A largely helical protein surface that mixes charged and nonpolar side chains poses a chemical problem: a binder must cover the greasy patches without stranding charges away from water or a partner. Our example is an extradiol ring-cleavage dioxygenase from Oceanospirillaceae, possibly just one domain of it, and the binder is an antibody Fv. Every structure and outcome here is a model prediction, not an experimental result.

Target sequence: MKRDVIERVLWSLSIDRFSKVKFKENPNKFLMRFALEDADIEKILSFDVKALQEMGVNPMLTMGYWVEMSPDKSMRTYNQKLGSDGVHSASIKG

Starting binder: VH: QVQLVQSGAEVKKPGASVKVSCKGSGYNIPFYLMHWVRQAPGQRLEWIGEIYALLRYRKYNQKFKGRVTLTVDISASTAYMELSSLRSEDTAVYYCARDGPSDGGDEGKDIWGQGTLVTVSS VL: DVVMTQSPLSLPVTPGEPASISCRSSQSLVDEDGDGLFNWYLQKPGQSPQLLIYGISNRASGVPDRFSGSGSGTDFTLKISRVEAEDVGVYYCMQESPSTITFGQGTKVEIK

Predicted starting complex, target first:
């Protein structure tokens, strides 16, 4: 399932500093190590968190990816990209 | 403006436990990987473990596994490191540190707490 | 565990002159794709460590361009092209692998 590969990518970018550094240096080269199709690479690189969640990607992973890697990082913009009736609130419950 | 402020120095007897706090301000603690590192007098830095509260992820240096517990209280914006069964060789300065961004941006410098001296003596 | 070995352990310097610190790992820090995570930290007197160089050669934010890092495999070098008085402290190399993080012994840089 492509969702599983995408989630493995986003997990790595959340917790593995090696992956973070390599992704920032050359995102396309980093992503080519995974069994991803070009359309899924584009969703990742464009921060299309809505499309990722529509594929069933874990919202906590897309939120972590947004905060860590996106140019904006604001949760207001994140929620706007999801739409006001999107999947989940940006708030974390402990 | 991003800060990590640690709890004060502690003196403990062998066999006791210590819980060092690390309060974060200016950022959301659960969204960033946090490391705990210690430095015994005159010795090199030693990694204790890491926590990423957003995903409930923890990893410990095997040397400390079974004695160390890392937690985060999200509502208090505070991370904790608890070390049990203390020995004299656990005497060290303990640091919390947030991962910096990989690109080295302004807000992306590594952020370290000021350190907490834990002294274990009879 | 990966052992990180720094040289020299003590480095007296004269301001304005270059300085160089070496770090060797017991295992290659670079896989077949050239991927490895190797950092340099500076701990100034009475302060917490601070990130200086990440990913072998990338300066952290706010780090002057007189600092540069290089290396591959098991051999890594930090260079200071012109040492300034504010550069005194202990320099640590660090490796990060999926399993663990380890630091070198430190190199104490001080003014002659």
């Amino acid at each position: 399932m492509k969702r599983d590969v995408i989630e493995r990518v986003l997990w790595s970018l959340s917790i593995d500093r090696f992956s973070k550094v390599k992704f920032k240096e050359n995102p396309n080269k980093f992503l080519m190590r995974f069994a991803l199709e070009d359309a899924d690479i584009e969703k990742i690189l464009s921060f299309d968190v809505k499309a990722l969640q529509e594929m069933g990607v874990n919202p906590m992973l897309t939120m972590g990816y947004w905060v860590e890697m996106s140019p904006d990082k604001s949760m207001r913009t994140y929620n706007q990209k999801l739409g006001s009736d999107g999947v989940h609130s940006a708030s974390i419950k402990g | 403006q991003v800060q990590l402020v640690q709890s004060g120095a502690e003196v403990k007897k062998p066999g006791a436990s210590v819980k060092v706090s690390c309060k974060g301000s200016g950022y959301n603690i659960p969204f960033y990987l946090m490391h705990w590192v210690r430095q015994a007098p005159g010795q090199r830095l030693e990694w204790i473990g890491e926590i990423y509260a957003l995903l409930r992820y923890r990893k410990y240096n095997q040397k400390f596994k079974g004695r160390v517990t890392l937690t985060v209280d999200i509502s208090a914006s505070t991370a904790y490191m608890e070390l049990s069964s203390l020995r004299s060789e656990d005497t060290a300065v303990y640091y919390c540190a947030r991962d910096g961004p990989s690109d080295g941006g302004d807000e992306g410098k590594d952020i370290w707490g000021q350190g907490t001296l834990v002294t274990v003596s009879s | 565990d990966v052992v990180m070995t720094q040289s020299p352990l003590s480095l007296p310097v004269t301001p304005g002159e270059p300085a160089s610190i070496s770090c060797r790992s017991s295992q290659s820090l670079v896989d077949e794709d050239g991927d490895g995570l190797f950092n340099w930290y500076l701990q100034k007197p009475g302060q917490s460590p601070q990130l200086l160089i990440y990913g072998i050669s990338n300066r952290a934010s706010g780090v002057p361009d007189r600092f540069s890092g290089s290396g591959s495999g098991t051999d890594f070098t930090l260079k200071i092209s012109r040492v300034e008085a504010e550069d005194v402290g202990v320099y640590y190399c660090m490796q990060e692998s999926p399993s663990t993080i380890t630091f070198g012994q430190g190199t104490k840089v001080e003014i002659k």

HC and LC mark the binder's heavy and light chains, each numbered sequentially rather than by an antibody scheme. Residues without a chain label belong to the target. Each round compares a variant with the template, the best design so far.

Round 1 is HC Leu33Asp, in CDR-H1. The variant is predicted to bind the target far better. The leucine only grazes Ile15 and Lys20, whereas the aspartate forms a salt bridge with Arg17. Trading an underused hydrophobic group for a complementary charge probably explains the gain, although other contacts shift too: LC Asp31 meets Phe18, LC Asp33 switches from Arg33 to Lys29, and HC Asp99 loses its bridge to Lys20. This variant becomes the template.

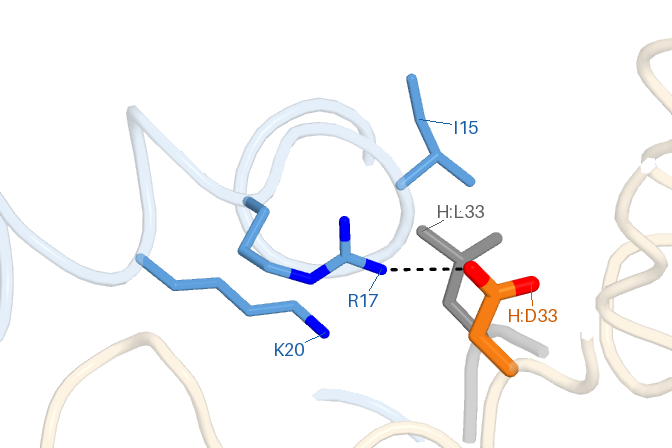
HC Leu33Asp, with the old side chain in gray, the new one in orange, and target Ile15, Arg17 and Lys20 in blue. The close-ups each come from a single predicted structure, whose polar contacts are dashed; the text goes by what most predictions agree on, which may be fewer bonds.

Round 2 puts HC His35Trp and HC Tyr57Ile on the binder: predicted binding is sharply down against the template. HC His35 sits at the edge of Arg17, and HC Tyr57, in CDR-H2, lies against Trp11 and Ile15. The variant has no reliable pose. Crowding by tryptophan or loss of aromatic packing could be responsible, but we cannot separate the two swaps.

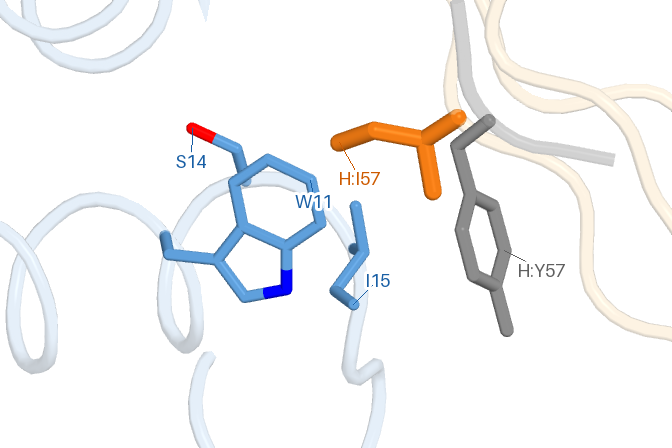
HC Tyr57Ile with target Trp11, Ser14 and Ile15.

Round 3 tests LC Asp35Tyr, in CDR-L1. Predicted verdict: a large loss. The aspartate touches Phe18 and pairs with Lys22, though it lies near the like-charged Glu25. The tyrosine rests on Val21 and Glu25 instead. In this setting, the new packing apparently fails to repay the lost contacts.

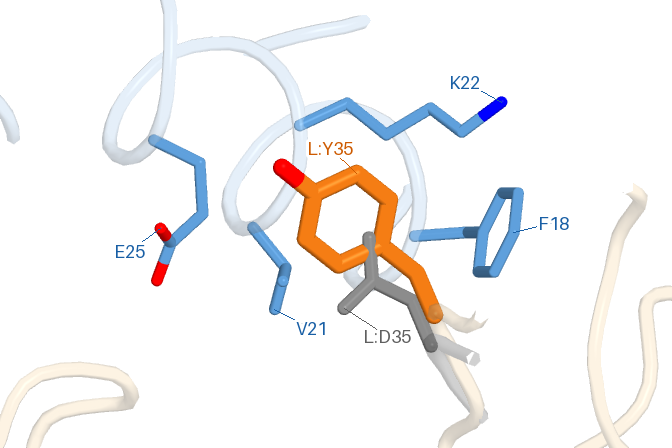
LC Asp35Tyr with target Phe18, Val21, Lys22 and Glu25.

Round 4 moves next door, to LC Gly36Thr. The variant is expected to bind far worse. The glycine makes only glancing contact with Phe18, and the variant cannot be placed with confidence, so the contacts offer little explanation. A branched residue in place of glycine may change the shapes this loop can adopt.

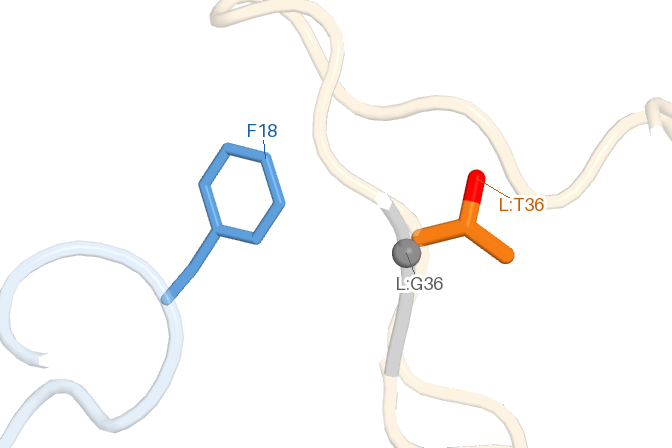
LC Gly36Thr near target Phe18, with the variant laid onto the template's pose.

Round 5 brings HC Tyr52Asn to CDR-H2: computed binding falls steeply. The tyrosine lies against Ser14 and Ile15, and no dependable pose emerges with asparagine. A short polar amide presumably cannot replace the broad surface of the ring.

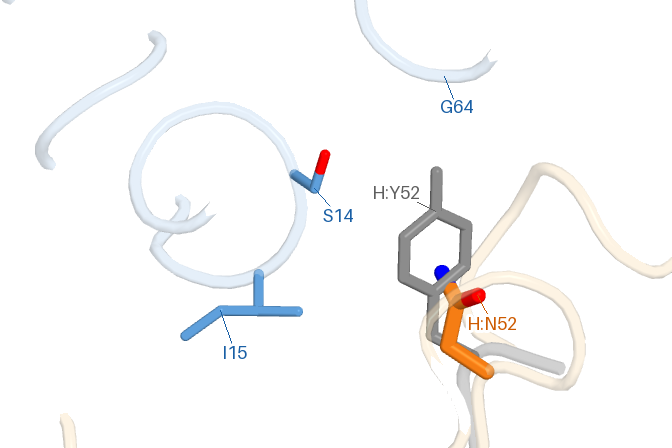
HC Tyr52Asn overlaid on the template's pose, with target Ser14, Ile15 and Gly64.

Round 6 tests HC Asp106Tyr, in CDR-H3. Predicted verdict: a gain. The aspartate has no stable target contact, while the tyrosine settles against Arg17. Arginine offers a flat guanidinium group and an aliphatic stem, either of which can suit an aromatic ring, so this packing plausibly helps. Meanwhile HC Asp103 leaves Lys24 for Lys73, and HC Lys109 brings a like charge near Arg17. The template now carries HC Asp33 and HC Tyr106.

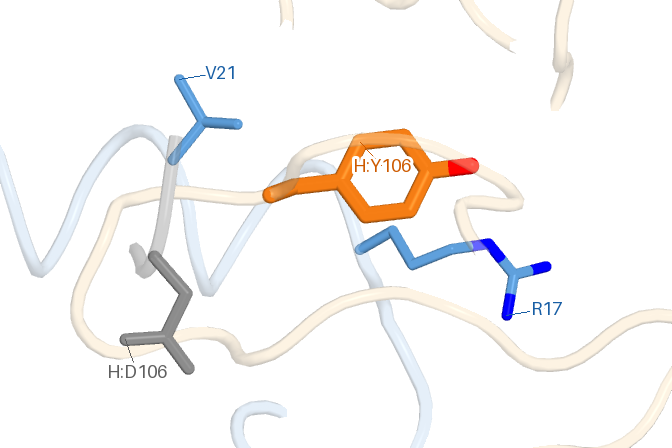
HC Asp106Tyr with target Arg17 and Val21, the old binder laid onto the new pose.

Round 7 combines HC Asp99Tyr with LC Asp33Thr. The variant is predicted to bind far worse. In the template, HC Asp99 forms a salt bridge with Arg17, and LC Asp33 pairs with Lys22 and Lys29 while lying near Glu25. The variant's pose is uncertain. Removing two charge partners is a likely cause, but neither swap can be blamed individually.

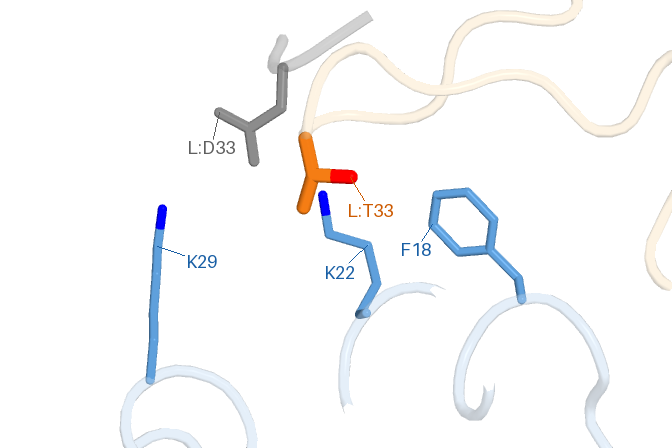
LC Asp33Thr overlaid on the template's pose, with target Phe18, Lys22 and Lys29.

Round 8 places LC Leu37Phe in CDR-L1: modelled binding is far below the template's. Leucine contacts Arg17 and Phe18. Phenylalanine keeps both and adds Val21, while LC Asp35 loses touch with Phe18. These changes hardly explain so large a drop, though the ring may crowd its neighbours. Notice that touching more residues need not help.

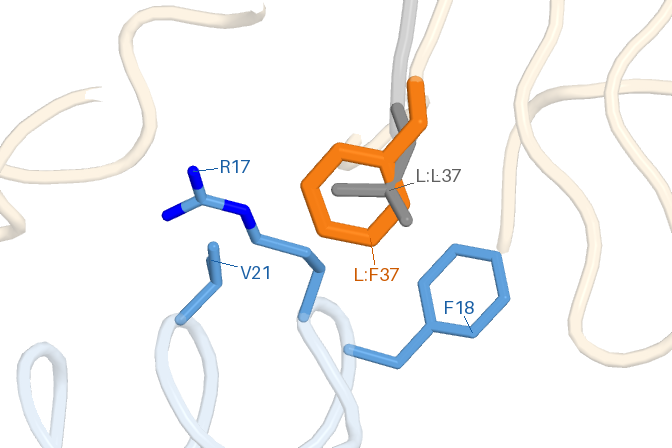
LC Leu37Phe with target Arg17, Phe18 and Val21.

Round 9 tests LC Glu96Trp, in CDR-L3. Computed verdict: a large loss. The glutamate both lies against Arg17 and pairs with its charge, and the tryptophan variant yields no trustworthy pose. The swap probably costs twice, by removing a salt bridge and by adding bulk.

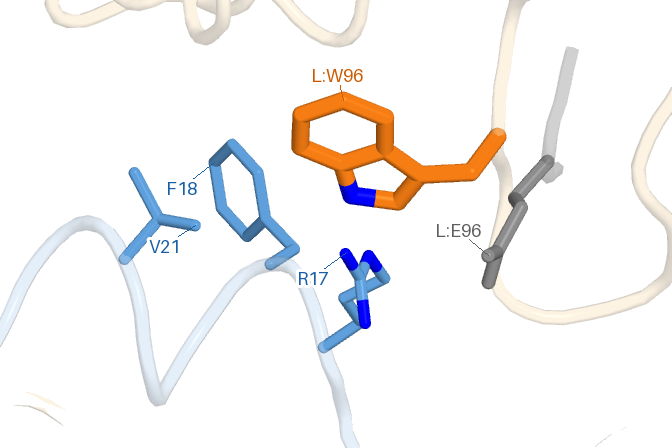
LC Glu96Trp with target Arg17, Phe18 and Val21.

Round 10 returns to LC Asp35Tyr, now on the template carrying HC Tyr106. The variant is again predicted to bind far worse. The aspartate contacts Phe18, Val21 and Lys22. The tyrosine contacts Phe18, Lys22 and Glu25 and hydrogen bonds to that glutamate, while LC Asp33 no longer sits close to it. The salt bridge from LC position 35 to Lys22 is gone, however, and in this loop the replacements seem insufficient.

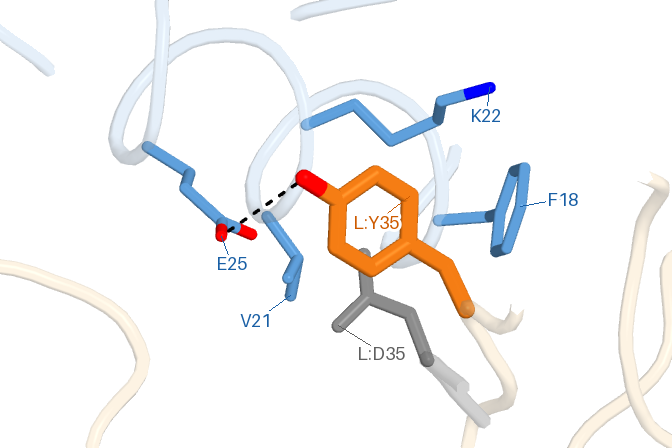
LC Asp35Tyr among target Phe18, Val21, Lys22 and Glu25.

Round 11 puts HC Ser102Thr in CDR-H3: predicted binding is about flat. Serine touches Glu68 and Met69 and hydrogen bonds to the Glu68 backbone, whereas threonine merely brushes Glu68. HC Lys109 also ends up away from Arg17. Either the serine's contacts matter little or the changes offset each other. The template stays.

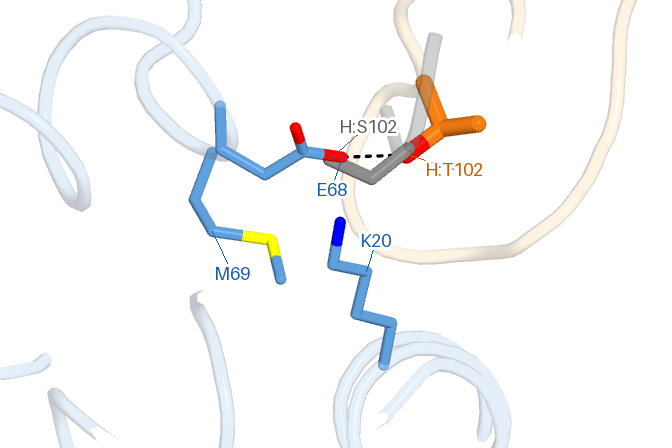
HC Ser102Thr with target Lys20, Glu68 and Met69.

Round 12 tests LC Asp31Ile, in CDR-L1. Predicted verdict: a heavy loss. The aspartate sits against Phe18 and forms a salt bridge with Lys22, and the variant finds no convincing pose. Isoleucine might suit the ring but offers nothing to the lysine's charge, which suggests that the carboxylate matters here.

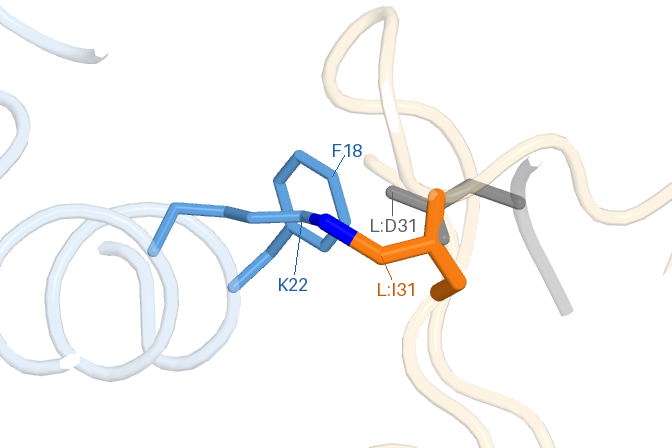
LC Asp31Ile with target Phe18 and Lys22.

Round 13 combines LC Asp35Tyr with LC Gly36Thr. The variant is predicted to bind better. The tyrosine gives up the salt bridge to Lys22 but retains the aspartate's packing against Phe18, Val21 and Lys22, and it replaces a like-charge encounter at Glu25 with packing and a hydrogen bond. The threonine, like the glycine, scarcely reaches Phe18. Elsewhere, HC Tyr106 gains Lys20, and LC Asp33 leans on Lys22 and bridges to Arg33. The close approaches of LC Asp33 to Glu25 and of HC Lys109 to Arg17 disappear, as does the bridge from HC Asp103 to Lys73.

Each swap alone gives a large predicted loss, and only the threonine distinguishes this variant from that of round 10. Perhaps it favors a loop shape that suits tyrosine at the preceding position but not aspartate. Both swaps enter the template.

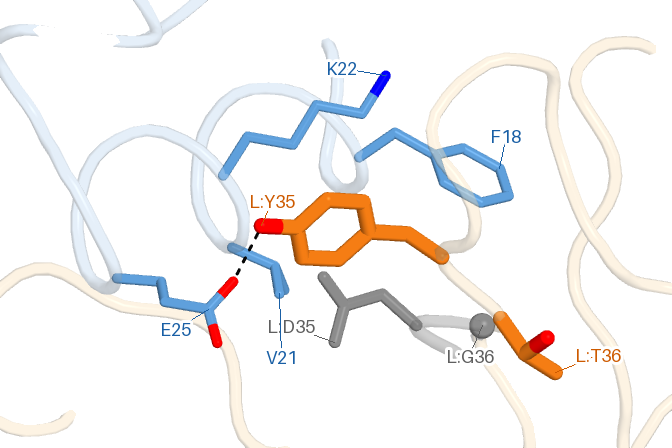
LC Asp35Tyr and LC Gly36Thr with target Phe18, Val21, Lys22 and Glu25.

Round 14 introduces HC Pro30Asp in CDR-H1: expected binding is sharply down. Proline rests on Ile92, in a target loop, and the variant has no well-defined pose. A carboxylate beside this nonpolar side chain may lose water without gaining a partner.

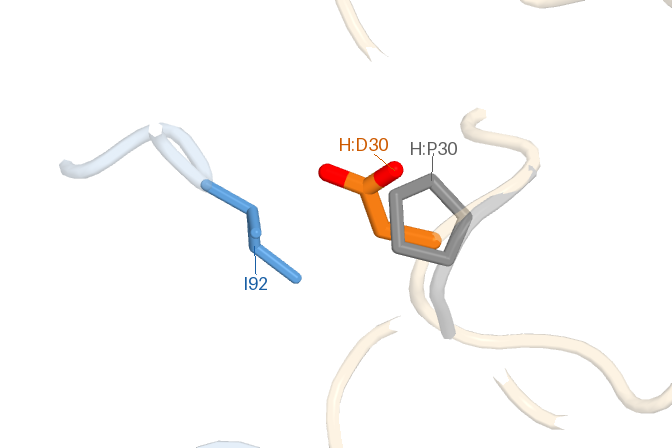
HC Pro30Asp overlaid on the template's pose, beside target Ile92.

Round 15 tests HC Tyr52His with LC Tyr35Lys. Modelled verdict: a large loss. HC Tyr52 covers Ser14 and Ile15, while LC Tyr35 spans Phe18, Val21, Lys22 and Glu25. The variant cannot be positioned reliably. Histidine offers a smaller, more polar ring, and lysine could repel Lys22, but their separate effects are unknown.

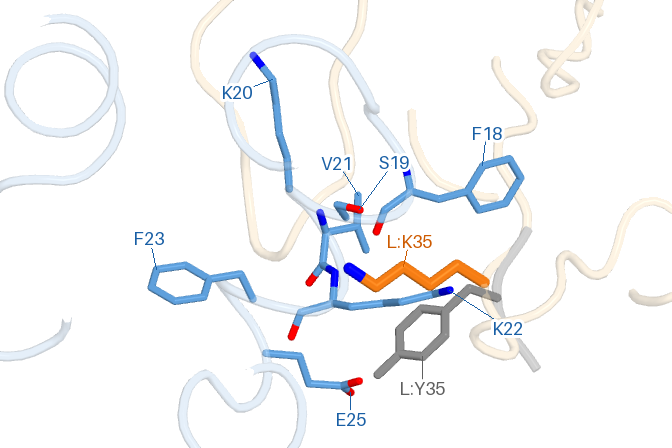
LC Tyr35Lys overlaid on the template's pose, with target residues including Phe18, Val21, Lys22 and Glu25.

Round 16 is HC Pro30Phe. The variant is predicted to bind about as well as the template, which stays unchanged. Proline's contact with Ile92 is lost and phenylalanine finds no lasting partner, while HC Leu54 gains Met60 and HC Lys109 approaches Arg17. Proline thus seems dispensable, and the loss in round 14 more likely reflects the aspartate itself.

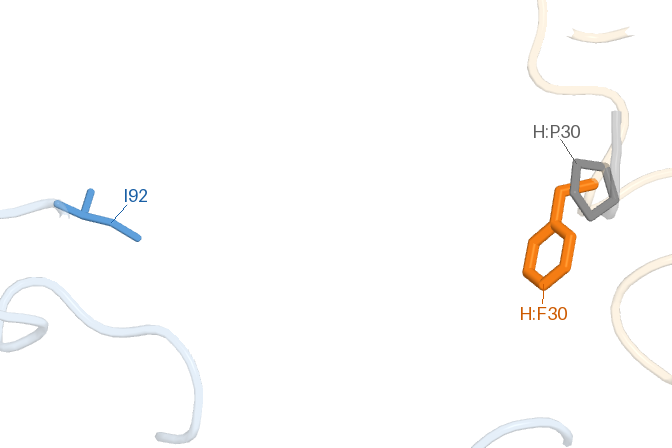
HC Pro30Phe with target Ile92.

The best design overall is the round 13 variant, carrying HC Leu33Asp, HC Asp106Tyr, LC Asp35Tyr and LC Gly36Thr. It is predicted to bind far better than the start, and its interface is modelled with confidence.

Final binder: VH: QVQLVQSGAEVKKPGASVKVSCKGSGYNIPFYDMHWVRQAPGQRLEWIGEIYALLRYRKYNQKFKGRVTLTVDISASTAYMELSSLRSEDTAVYYCARDGPSDGGYEGKDIWGQGTLVTVSS VL: DVVMTQSPLSLPVTPGEPASISCRSSQSLVDEDGYTLFNWYLQKPGQSPQLLIYGISNRASGVPDRFSGSGSGTDFTLKISRVEAEDVGVYYCMQESPSTITFGQGTKVEIK

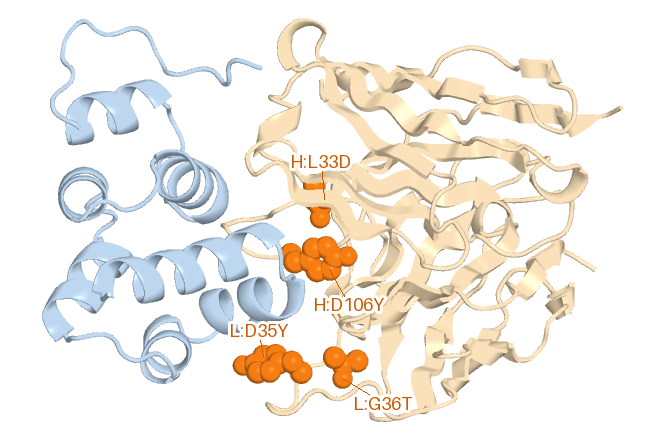
The final complex, with the target in pale blue, the binder in pale orange, and side chains that differ from the start as orange spheres.

What, then, does this target want? The predictions favor surrounding Arg17 with carboxylates, from HC Asp33, HC Glu50, HC Asp99 and LC Glu96, and with packing from HC Tyr106 and LC Leu37. Near Phe18 and Lys22, they favor acidic residues at LC positions 31 and 33, plus LC Tyr35 reaching Glu25, provided LC Thr36 accompanies it. The nonpolar surface takes rings and aliphatic groups: HC Tyr52 and HC Tyr57 around Ile15, HC Leu55 on Trp11, Met60 and Leu61, and HC Phe31 on Met63, Val67 and Ile92. Of those four, only HC Tyr52 is tested alone.

HC positions 30 and 102 allow some variation. The predictions argue against removing the acids that serve Arg17 or LC Asp31's bridge to Lys22, shrinking HC Tyr52, enlarging LC Leu37 to a ring, placing an acid beside Ile92, or adopting either of the paired CDR-L1 swaps without the other.